# Substitutions in a nanobody against a rubrerythrin-domain protein

The target is a rubrerythrin diiron-binding domain-containing protein from Bacillales.

Target sequence: MYYTLQAPTYVPYQGYLGHFARSEDMVLSLILQSIAGERNDELFYQELIRLAPTEKEKEVITGIRDDERKHRQMFRNIYTQLTGMEPTGIEATEPIEHVSDYLSGIENALFGELKAFEKYRTLYLNIRPEYRNMIFEIMTDEIKHASYYNWLYAKNNR

Starting nanobody, numbered sequentially rather than by an antibody scheme: QVQLVESGGGLVQAGGSLRLSCAASGFTSSIFSINWFRRAPGKEREFVASIVFEENIKFYTDSVQGRFTISRDHAKNTVSLQMNSLRPEDTAVYYCAAKLKGSPELFGYWGQGTRVTVSA

The two are predicted to dock like this:
């Protein structure tokens, strides 16, 4: 009897008809939200790096910024593959957030990374299987970044 | 029953402006996004601009960024594409397409198109 070569049939993206439809819309929306804040994020990182009191802290924050740039390009690629529409040139609709001081900026970044982790966990659970490894990388990098910001806060809050 | 109707096409000289409209009617479900595409003679259809309704996110293909603006008129249930600084390369039939909330189809509804000709 010959059953050994039957590959598992991919379960379609449709777990529940209503859930599938909401999940796809949610996936597209979360990816766009993750791309849309790019200019504000770049200004935030630039100011935080400027305020950092040591070269080691500047290097750590620069590494976080570089990871976020990579993540945003990964999100653009996924959106393009899902829709055929490359989401470049997204108009900024959010006001620019000013960094008031280094320590408060680090705290805001820490909580921002933790919120992003929750968002990307939701994305991971709802995105098609072929993209999950990329979301896992992005999601776990957010925890890495949160750990760095926690260290920066502790170092600067005596 | 479900229709998207484009309007506003025409002939214009390079450097000129046109405003396209996409009117949506007969939809029983909420619209997720309205998207503009164009097809030049002998070429494949290409993406131009998108507006995602719930997030109010707008984005554009590189060749039109800074020149084209997509906007929504909630009162008239229309989406407009303001096209400024037009170039001969913008000559095409322009289509709007809708993605409905909860639909598995990315672009399940298409208009018939409106022709834009930009003379040198």
């Amino acid at each position: 009897m010959y059953y050994t070569l039957q590959a598992p049939t991919y379960v379609p993206y449709q777990g529940y008809l209503g859930h599938f439809a909401r999940s796809e819309d949610m996936v597209l929306s979360l990816i766009l939200q993750s791309i849309a804040g790019e200019r504000n994020d770049e200004l935030f990182y630039q100011e935080l790096i400027r305020l950092a009191p040591t070269e080691k802290e500047k290097e750590v924050i620069t590494g976080i910024r570089d990871d976020e740039r990579k993540h945003r390009q990964m999100f653009r690629n996924i959106y393009t593959q899902l829709t055929g529409m490359e989401p470049t040139g997204i108009e900024a609709t959010e006001p620019i957030e000013h960094v008031s001081d280094y320590l408060s900026g680090i705290e805001n970044a820490l909580f921002g990374e933790l919120k992003a982790f929750e968002k990307y966990r939701t994305l991971y659970l709802n995105i098609r299987p072929e993209y999950r490894n990329m979301i896992f990388e992005i999601m776990t990098d957010e925890i890495k970044h949160a750990s760095y910001y926690n260290w920066l806060y502790a170092k600067n809050n005596r | 029953q479900v229709q998207l109707v484009e309007s506003g096409g025409g002939l214009v000289q390079a450097g000129g402006s046109l405003r396209l409209s996409c009117a949506a009617s007969g939809f029983t479900s909420s619209i997720f996004s309205i998207n503009w595409f164009r097809r030049a003679p002998g070429k494949e259809r290409e993406f131009v601009a998108s507006i995602v309704f719930e997030e109010n996110i707008k984005f554009y293909t590189d060749s039109v960024q800074g020149r084209f603006t997509i906007s929504r008129d909630h009162a008239k249930n229309t989406v407009s594409l303001q096209m400024n600084s037009l170039r001969p390369e913008d000559t095409a039939v322009y289509y709007c397409a809708a993605k409905l909330k909860g639909s598995p189809e990315l672009f399940g509804y298409w208009g018939q198109g409106t022709r834009v000709t930009v003379s040198a």

Every structure here is predicted, and every verdict on binding is computed from those structures rather than measured.

## Round 1: Lys58Val

Q: The binder's CDR2 Lys58 rests against target Glu91, their backbones hydrogen-bonded. Does Lys58Val bind better or worse than the starting design?

A: Worse; predicted binding drops. Valine keeps both contacts, but binder Tyr60 loses its hydrogen bond to Glu91. A long, positive side chain may better suit this acidic neighbor.

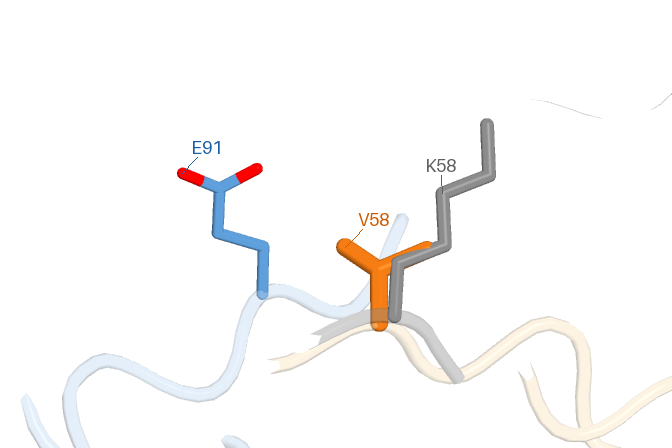
Lys58Val beside target Glu91, with the old side chain gray, the new one orange and the target blue. In every panel, a dashed line is a polar contact in that particular model; some don't hold up in repeat predictions, and the text doesn't count them.

## Round 2: Ile57Val

Q: The binder's CDR2 Ile57 touches Leu32 on a target helix. Does Ile57Val hurt binding?

A: Yes, it is predicted to hurt. Valine still meets target Leu32 and adds Ile90, so the contacts alone do not explain the drop.

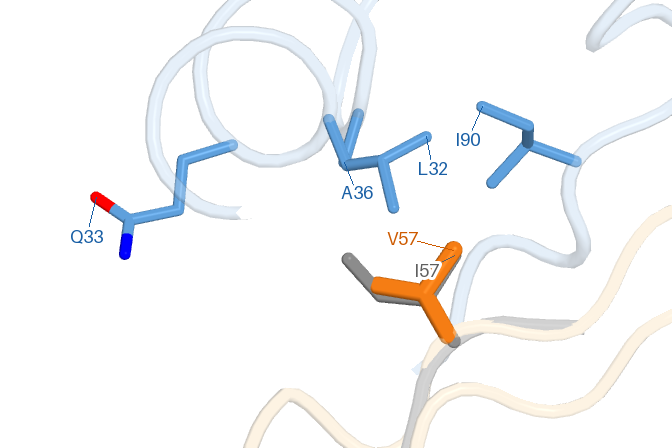
Ile57Val with target Leu32, Gln33, Ala36 and Ile90.

## Round 3: Glu55Tyr

Q: The binder's CDR2 Glu55 lies against target Ser29 and Gln33, hydrogen-bonding to the serine. What happens with Glu55Tyr?

A: Predicted binding improves, and this becomes the running best. Tyrosine touches only Gln33, giving up the hydrogen bond. This stretch of helix may prefer an uncharged, more hydrophobic partner.

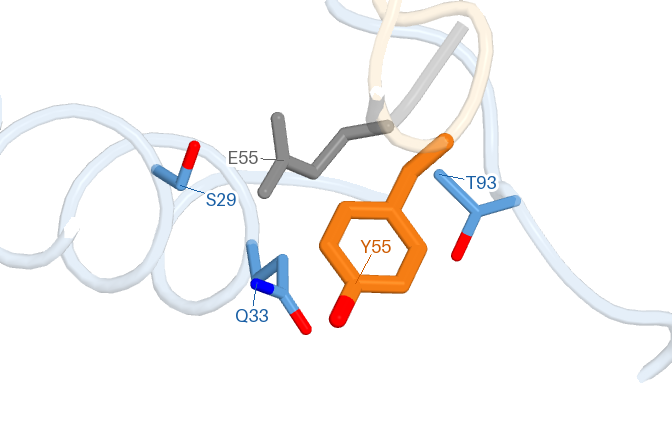
Glu55Tyr with target Ser29, Gln33 and Thr93.

## Round 4: Tyr55Phe

Q: Binder Tyr55 now leans on target Gln33. After Tyr55Phe, does the nanobody bind more or less avidly?

A: Apparently neither; modelled binding looks unchanged, and tyrosine stays. Phenylalanine touches target Ser29 and Gln33, and the missing hydroxyl seems to matter little.

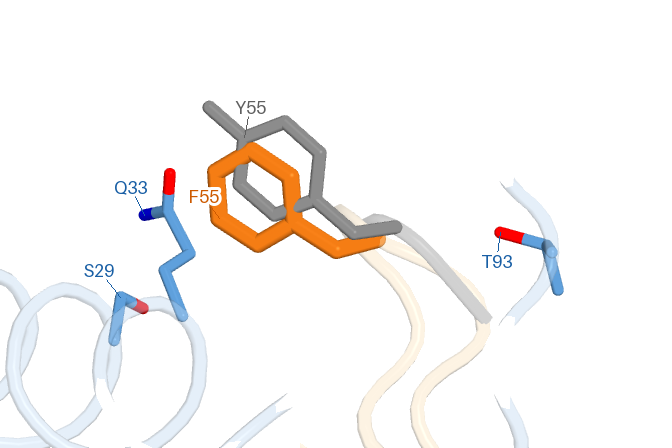
Tyr55Phe with target Ser29, Gln33 and Thr93.

## Round 5: Phe32His

Q: The binder's CDR1 Phe32 sits against Asp25 and Leu28 on the target helix. Is Phe32His a gain, a loss or a wash?

A: A large predicted loss. The binder can no longer be placed reliably, so its new contacts are unknown. Histidine's polar ring probably covers Leu28 poorly.

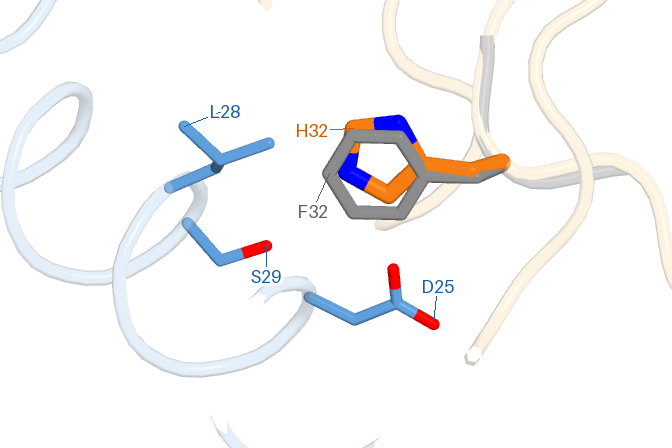
Phe32His laid onto the earlier pose, with target Asp25, Leu28 and Ser29.

## Round 6: Lys99Gly

Q: The binder's CDR3 Lys99 forms a salt bridge with target Asp25. Would Lys99Gly disrupt binding?

A: No, computed binding is about the same, and lysine stays. Glycine makes no steady target contact, however, and the binder sits differently. The tie therefore cannot show that the original arrangement does without the bridge.

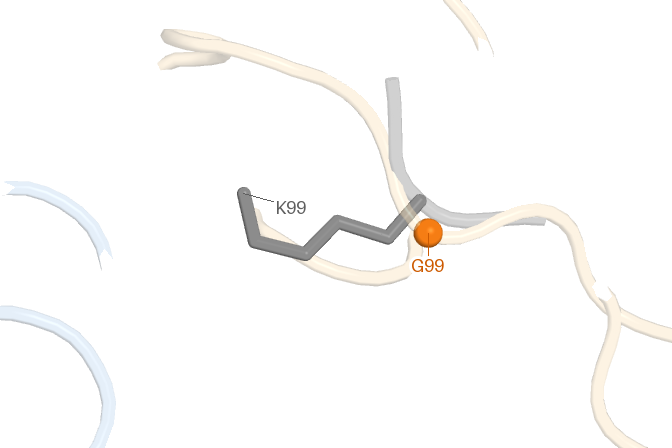
Lys99Gly with the old binder laid onto the new pose and no target residue close enough to draw.

## Round 7: Lys58Arg

Q: In the running best, binder Lys58 only grazes target Gly89, Ile90 and Glu91. Does Lys58Arg bind better or worse?

A: Neither; the prediction is about the same, so lysine remains. Arginine lies against Glu91 with a backbone hydrogen bond and a salt bridge. Competition from water may limit what these bonds add.

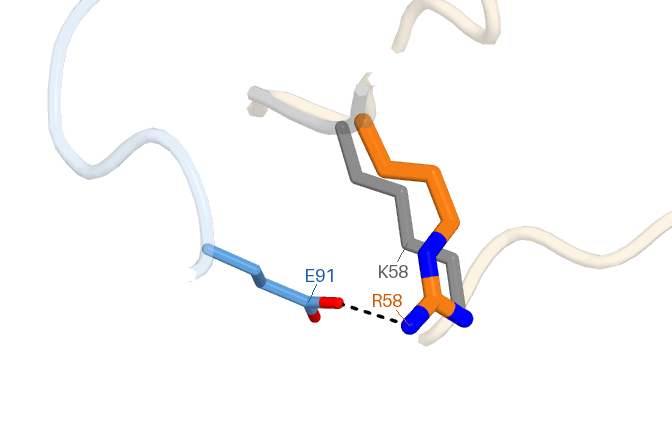
Lys58Arg beside target Glu91.

## Round 8: Phe59Leu

Q: The binder's CDR2 Phe59 nestles among target Leu32 and Tyr79 and the loop residues Met85, Glu86, Pro87 and Ile90. Does Phe59Leu hurt binding?

A: Yes, predicted binding suffers badly. Leucine keeps the other contacts but loses Met85 and Glu86, and binder Asn35 also leaves Met85. Binder Tyr60 trades a backbone hydrogen bond with target Thr88 for one with Gly89.

Binder Tyr55 gains a hydrogen bond to target Gln33, and binder Lys58 a salt bridge to target Glu91. These apparently cannot replace a broad ring spanning helices and loop.

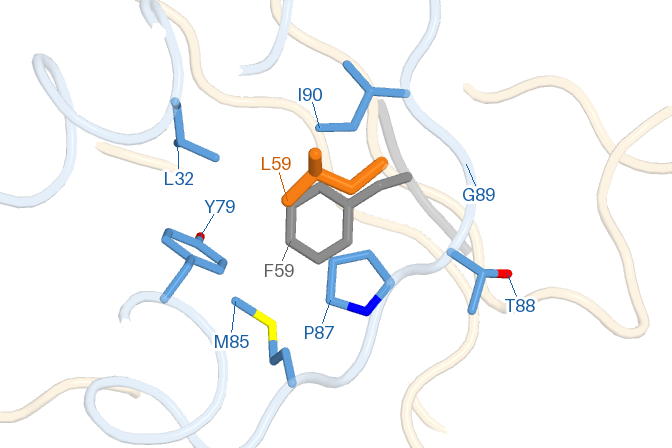
Phe59Leu with target Leu32, Tyr79, Met85, Pro87 and Ile90.

## Round 9: Leu106Asp

Q: The binder's CDR3 Leu106 touches Thr83 at the end of a target helix. What happens with Leu106Asp?

A: Predicted binding gets much weaker, and no dependable bound arrangement emerges. Tucking a charge where leucine sat probably strips away water without offering a compensating partner.

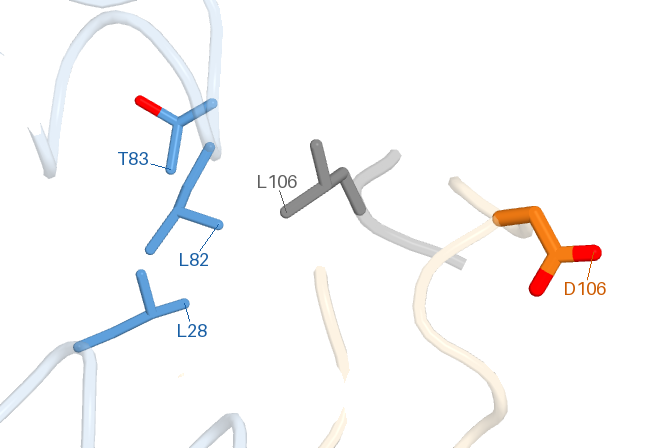
Leu106Asp laid onto the earlier pose, with target Leu28, Leu82 and Thr83.

## Round 10: Asn35Phe

Q: The binder's CDR1 Asn35 meets target Met85. After Asn35Phe, does the nanobody bind more or less avidly?

A: Far less avidly, the prediction suggests, and its placement is uncertain. Methionine usually suits aromatic partners, but several binder phenylalanines already surround this one, so another ring may not fit.

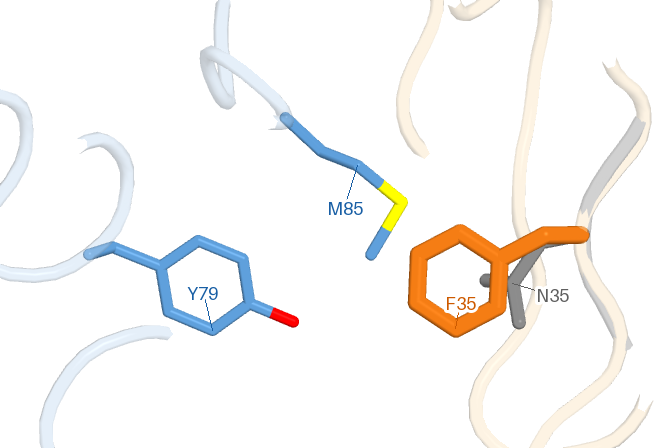
Asn35Phe laid onto the earlier pose, with target Tyr79 and Met85.

## Round 11: Phe32Asn

Q: Consider binder Phe32 again, against target Asp25 and Leu28. Is Phe32Asn a gain, a loss or a wash?

A: A large computed loss, with no trustworthy model of the complex. As with histidine, a smaller polar group seems unable to replace the hydrophobic ring.

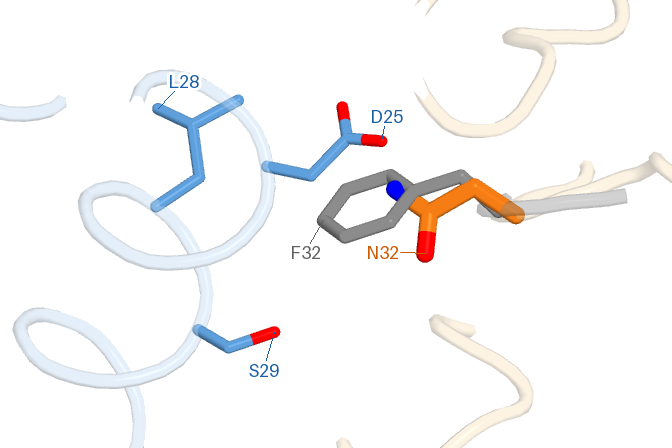
Phe32Asn laid onto the earlier pose, with target Asp25, Leu28 and Ser29.

## Round 12: Ile57Arg

Q: In the running best, binder Ile57 touches both target Leu32 and Ile90. Would Ile57Arg disrupt binding?

A: Yes, modelled binding is severely disrupted, and the binder's position is unresolved. A long, charged side chain is probably a poor match for these hydrophobic neighbors.

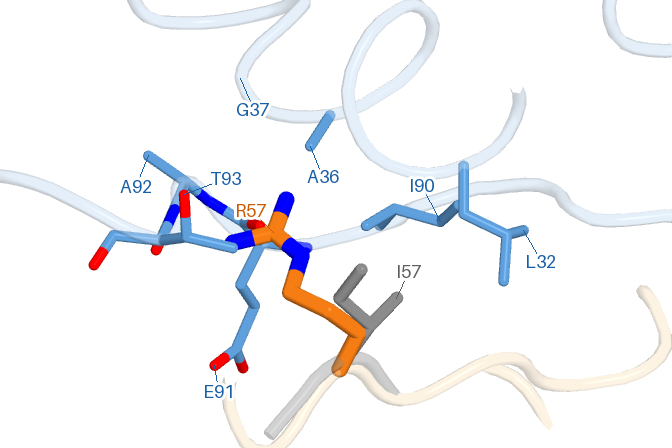
Ile57Arg laid onto the earlier pose, with target Leu32, Ala36, Ile90 and Glu91.

## Round 13: Tyr55Leu

Q: Binder Tyr55 still rests on target Gln33. Does Tyr55Leu bind better or worse than the running best?

A: Better; predicted binding improves, and leucine is carried forward. It reaches target Ser29, Leu32 and Gln33. Its branched shape seems to fit the helix better than either ring, extending the hydrophobic cluster around Leu32.

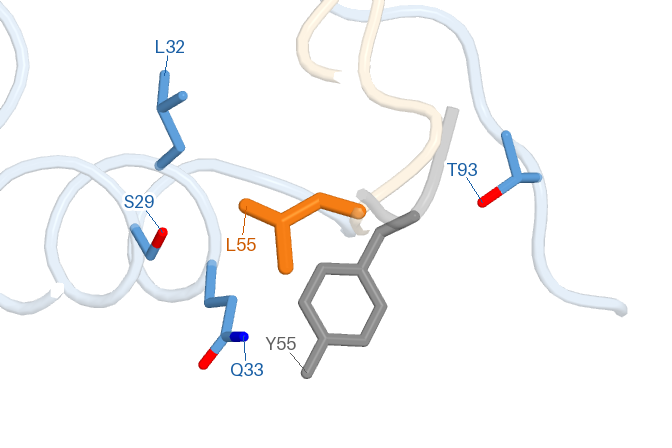
Tyr55Leu with target Ser29, Leu32, Gln33 and Thr93.

## Round 14: Ser50Phe

Q: The binder's CDR2 Ser50 just brushes target Met85. Does Ser50Phe hurt binding?

A: Yes, it is predicted to hurt greatly, leaving no reliable placement. As at binder position 35, crowding near Met85 is plausible: a light contact need not mean spare room.

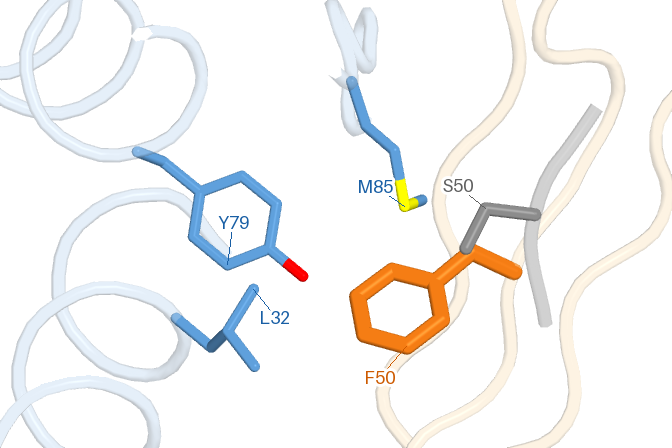
Ser50Phe with target Leu32, Tyr79 and Met85.

## Round 15: Lys99Trp

Q: Binder Lys99 pairs its charge with target Asp25 and lies along Leu28. What happens with Lys99Trp?

A: Computed binding gets far weaker. The binder relocates, with tryptophan against target Leu110, Phe111 and Leu114. Since glycine also moves the binder, lysine probably helps set its orientation, although only tryptophan brings a predicted penalty.

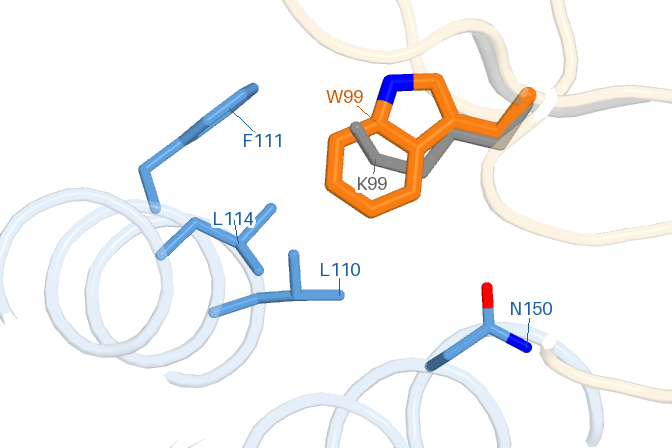
Lys99Trp with the old binder laid onto the new pose, near target Leu110, Phe111, Leu114 and Asn150.

## Round 16: Gly102His

Q: The binder's CDR3 Gly102 hydrogen-bonds through its backbone to target Asp25. After Gly102His, does the nanobody bind more or less avidly?

A: Less avidly, by prediction. Histidine keeps that bond and reaches target Arg22, but binder Ile57 loses touch with target Ile90. Accommodating the side chain may loosen the fit elsewhere.

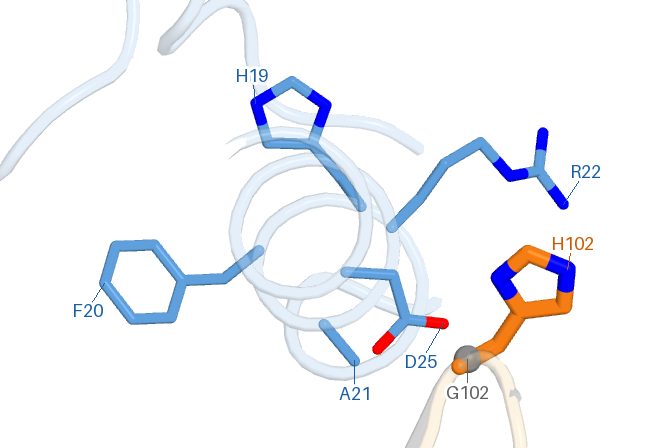
Gly102His with target His19, Phe20, Ala21, Arg22 and Asp25.

## Round 17: Leu55Gly

Q: Binder Leu55 covers target Ser29, Leu32 and Gln33. Is Leu55Gly a gain, a loss or a wash?

A: A predicted loss. Glycine merely skims target Thr93, and binder Phe37 parts from target Met85. This suggests that leucine contributes through its own packing against the helix.

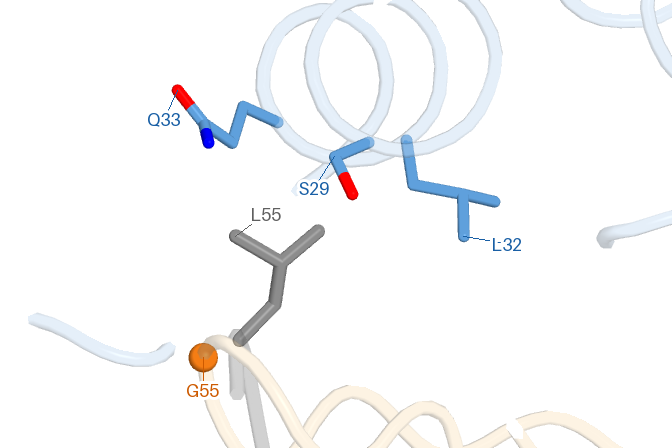
Leu55Gly with target Ser29, Leu32 and Gln33.

## What this target wants from a binder

The best design overall differs from the start only by Glu55Leu, reached by way of tyrosine. It is predicted to bind better, with a confidently modelled interface.

Its sequence: QVQLVESGGGLVQAGGSLRLSCAASGFTSSIFSINWFRRAPGKEREFVASIVFELNIKFYTDSVQGRFTISRDHAKNTVSLQMNSLRPEDTAVYYCAAKLKGSPELFGYWGQGTRVTVSA

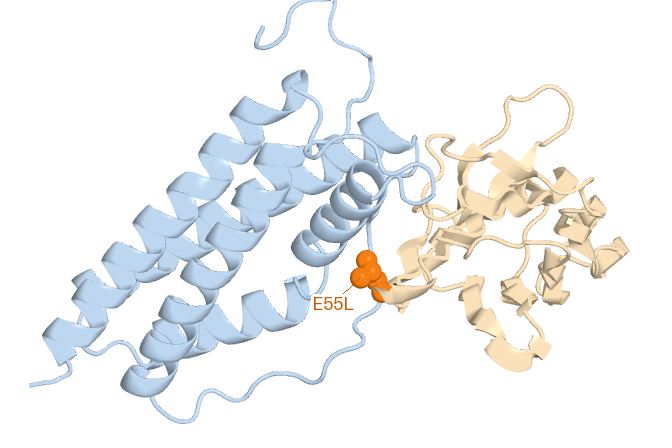
The whole final complex, with the target pale blue, the binder pale orange and the Glu55Leu side chain as orange spheres.

The predictions favor hydrophobic cover along the target helix: binder Phe32 on target Leu28, and binder Val52, Leu55 and Ile57 around target Leu32. At binder position 55, leucine does best of the residues tried, and at 57 isoleucine beats both valine and arginine. Binder Phe59 links that helix to the target's Met85 loop, and its ring is strongly preferred to leucine. Binder Leu106 supplies a nonpolar partner for target Thr83.

Around target Met85, the predictions favor small side chains at binder positions 35 and 50. Binder Phe37, Phe47 and Phe107 also touch this methionine, though their contributions are untested. The same caveat applies to the hydrogen bonds from binder Tyr60 and Asp62 to target Glu91 and Thr88.

Among the polar contacts, the predictions favor lysine or arginine at binder position 58, near target Glu91. Beside target Asp25, they favor keeping binder Gly102, along with Lys99 to preserve this orientation.

They argue against polar or charged replacements at binder positions 32, 57 and 106, bulky rings at 35, 50 and 99, and stripping away the side chain at 55.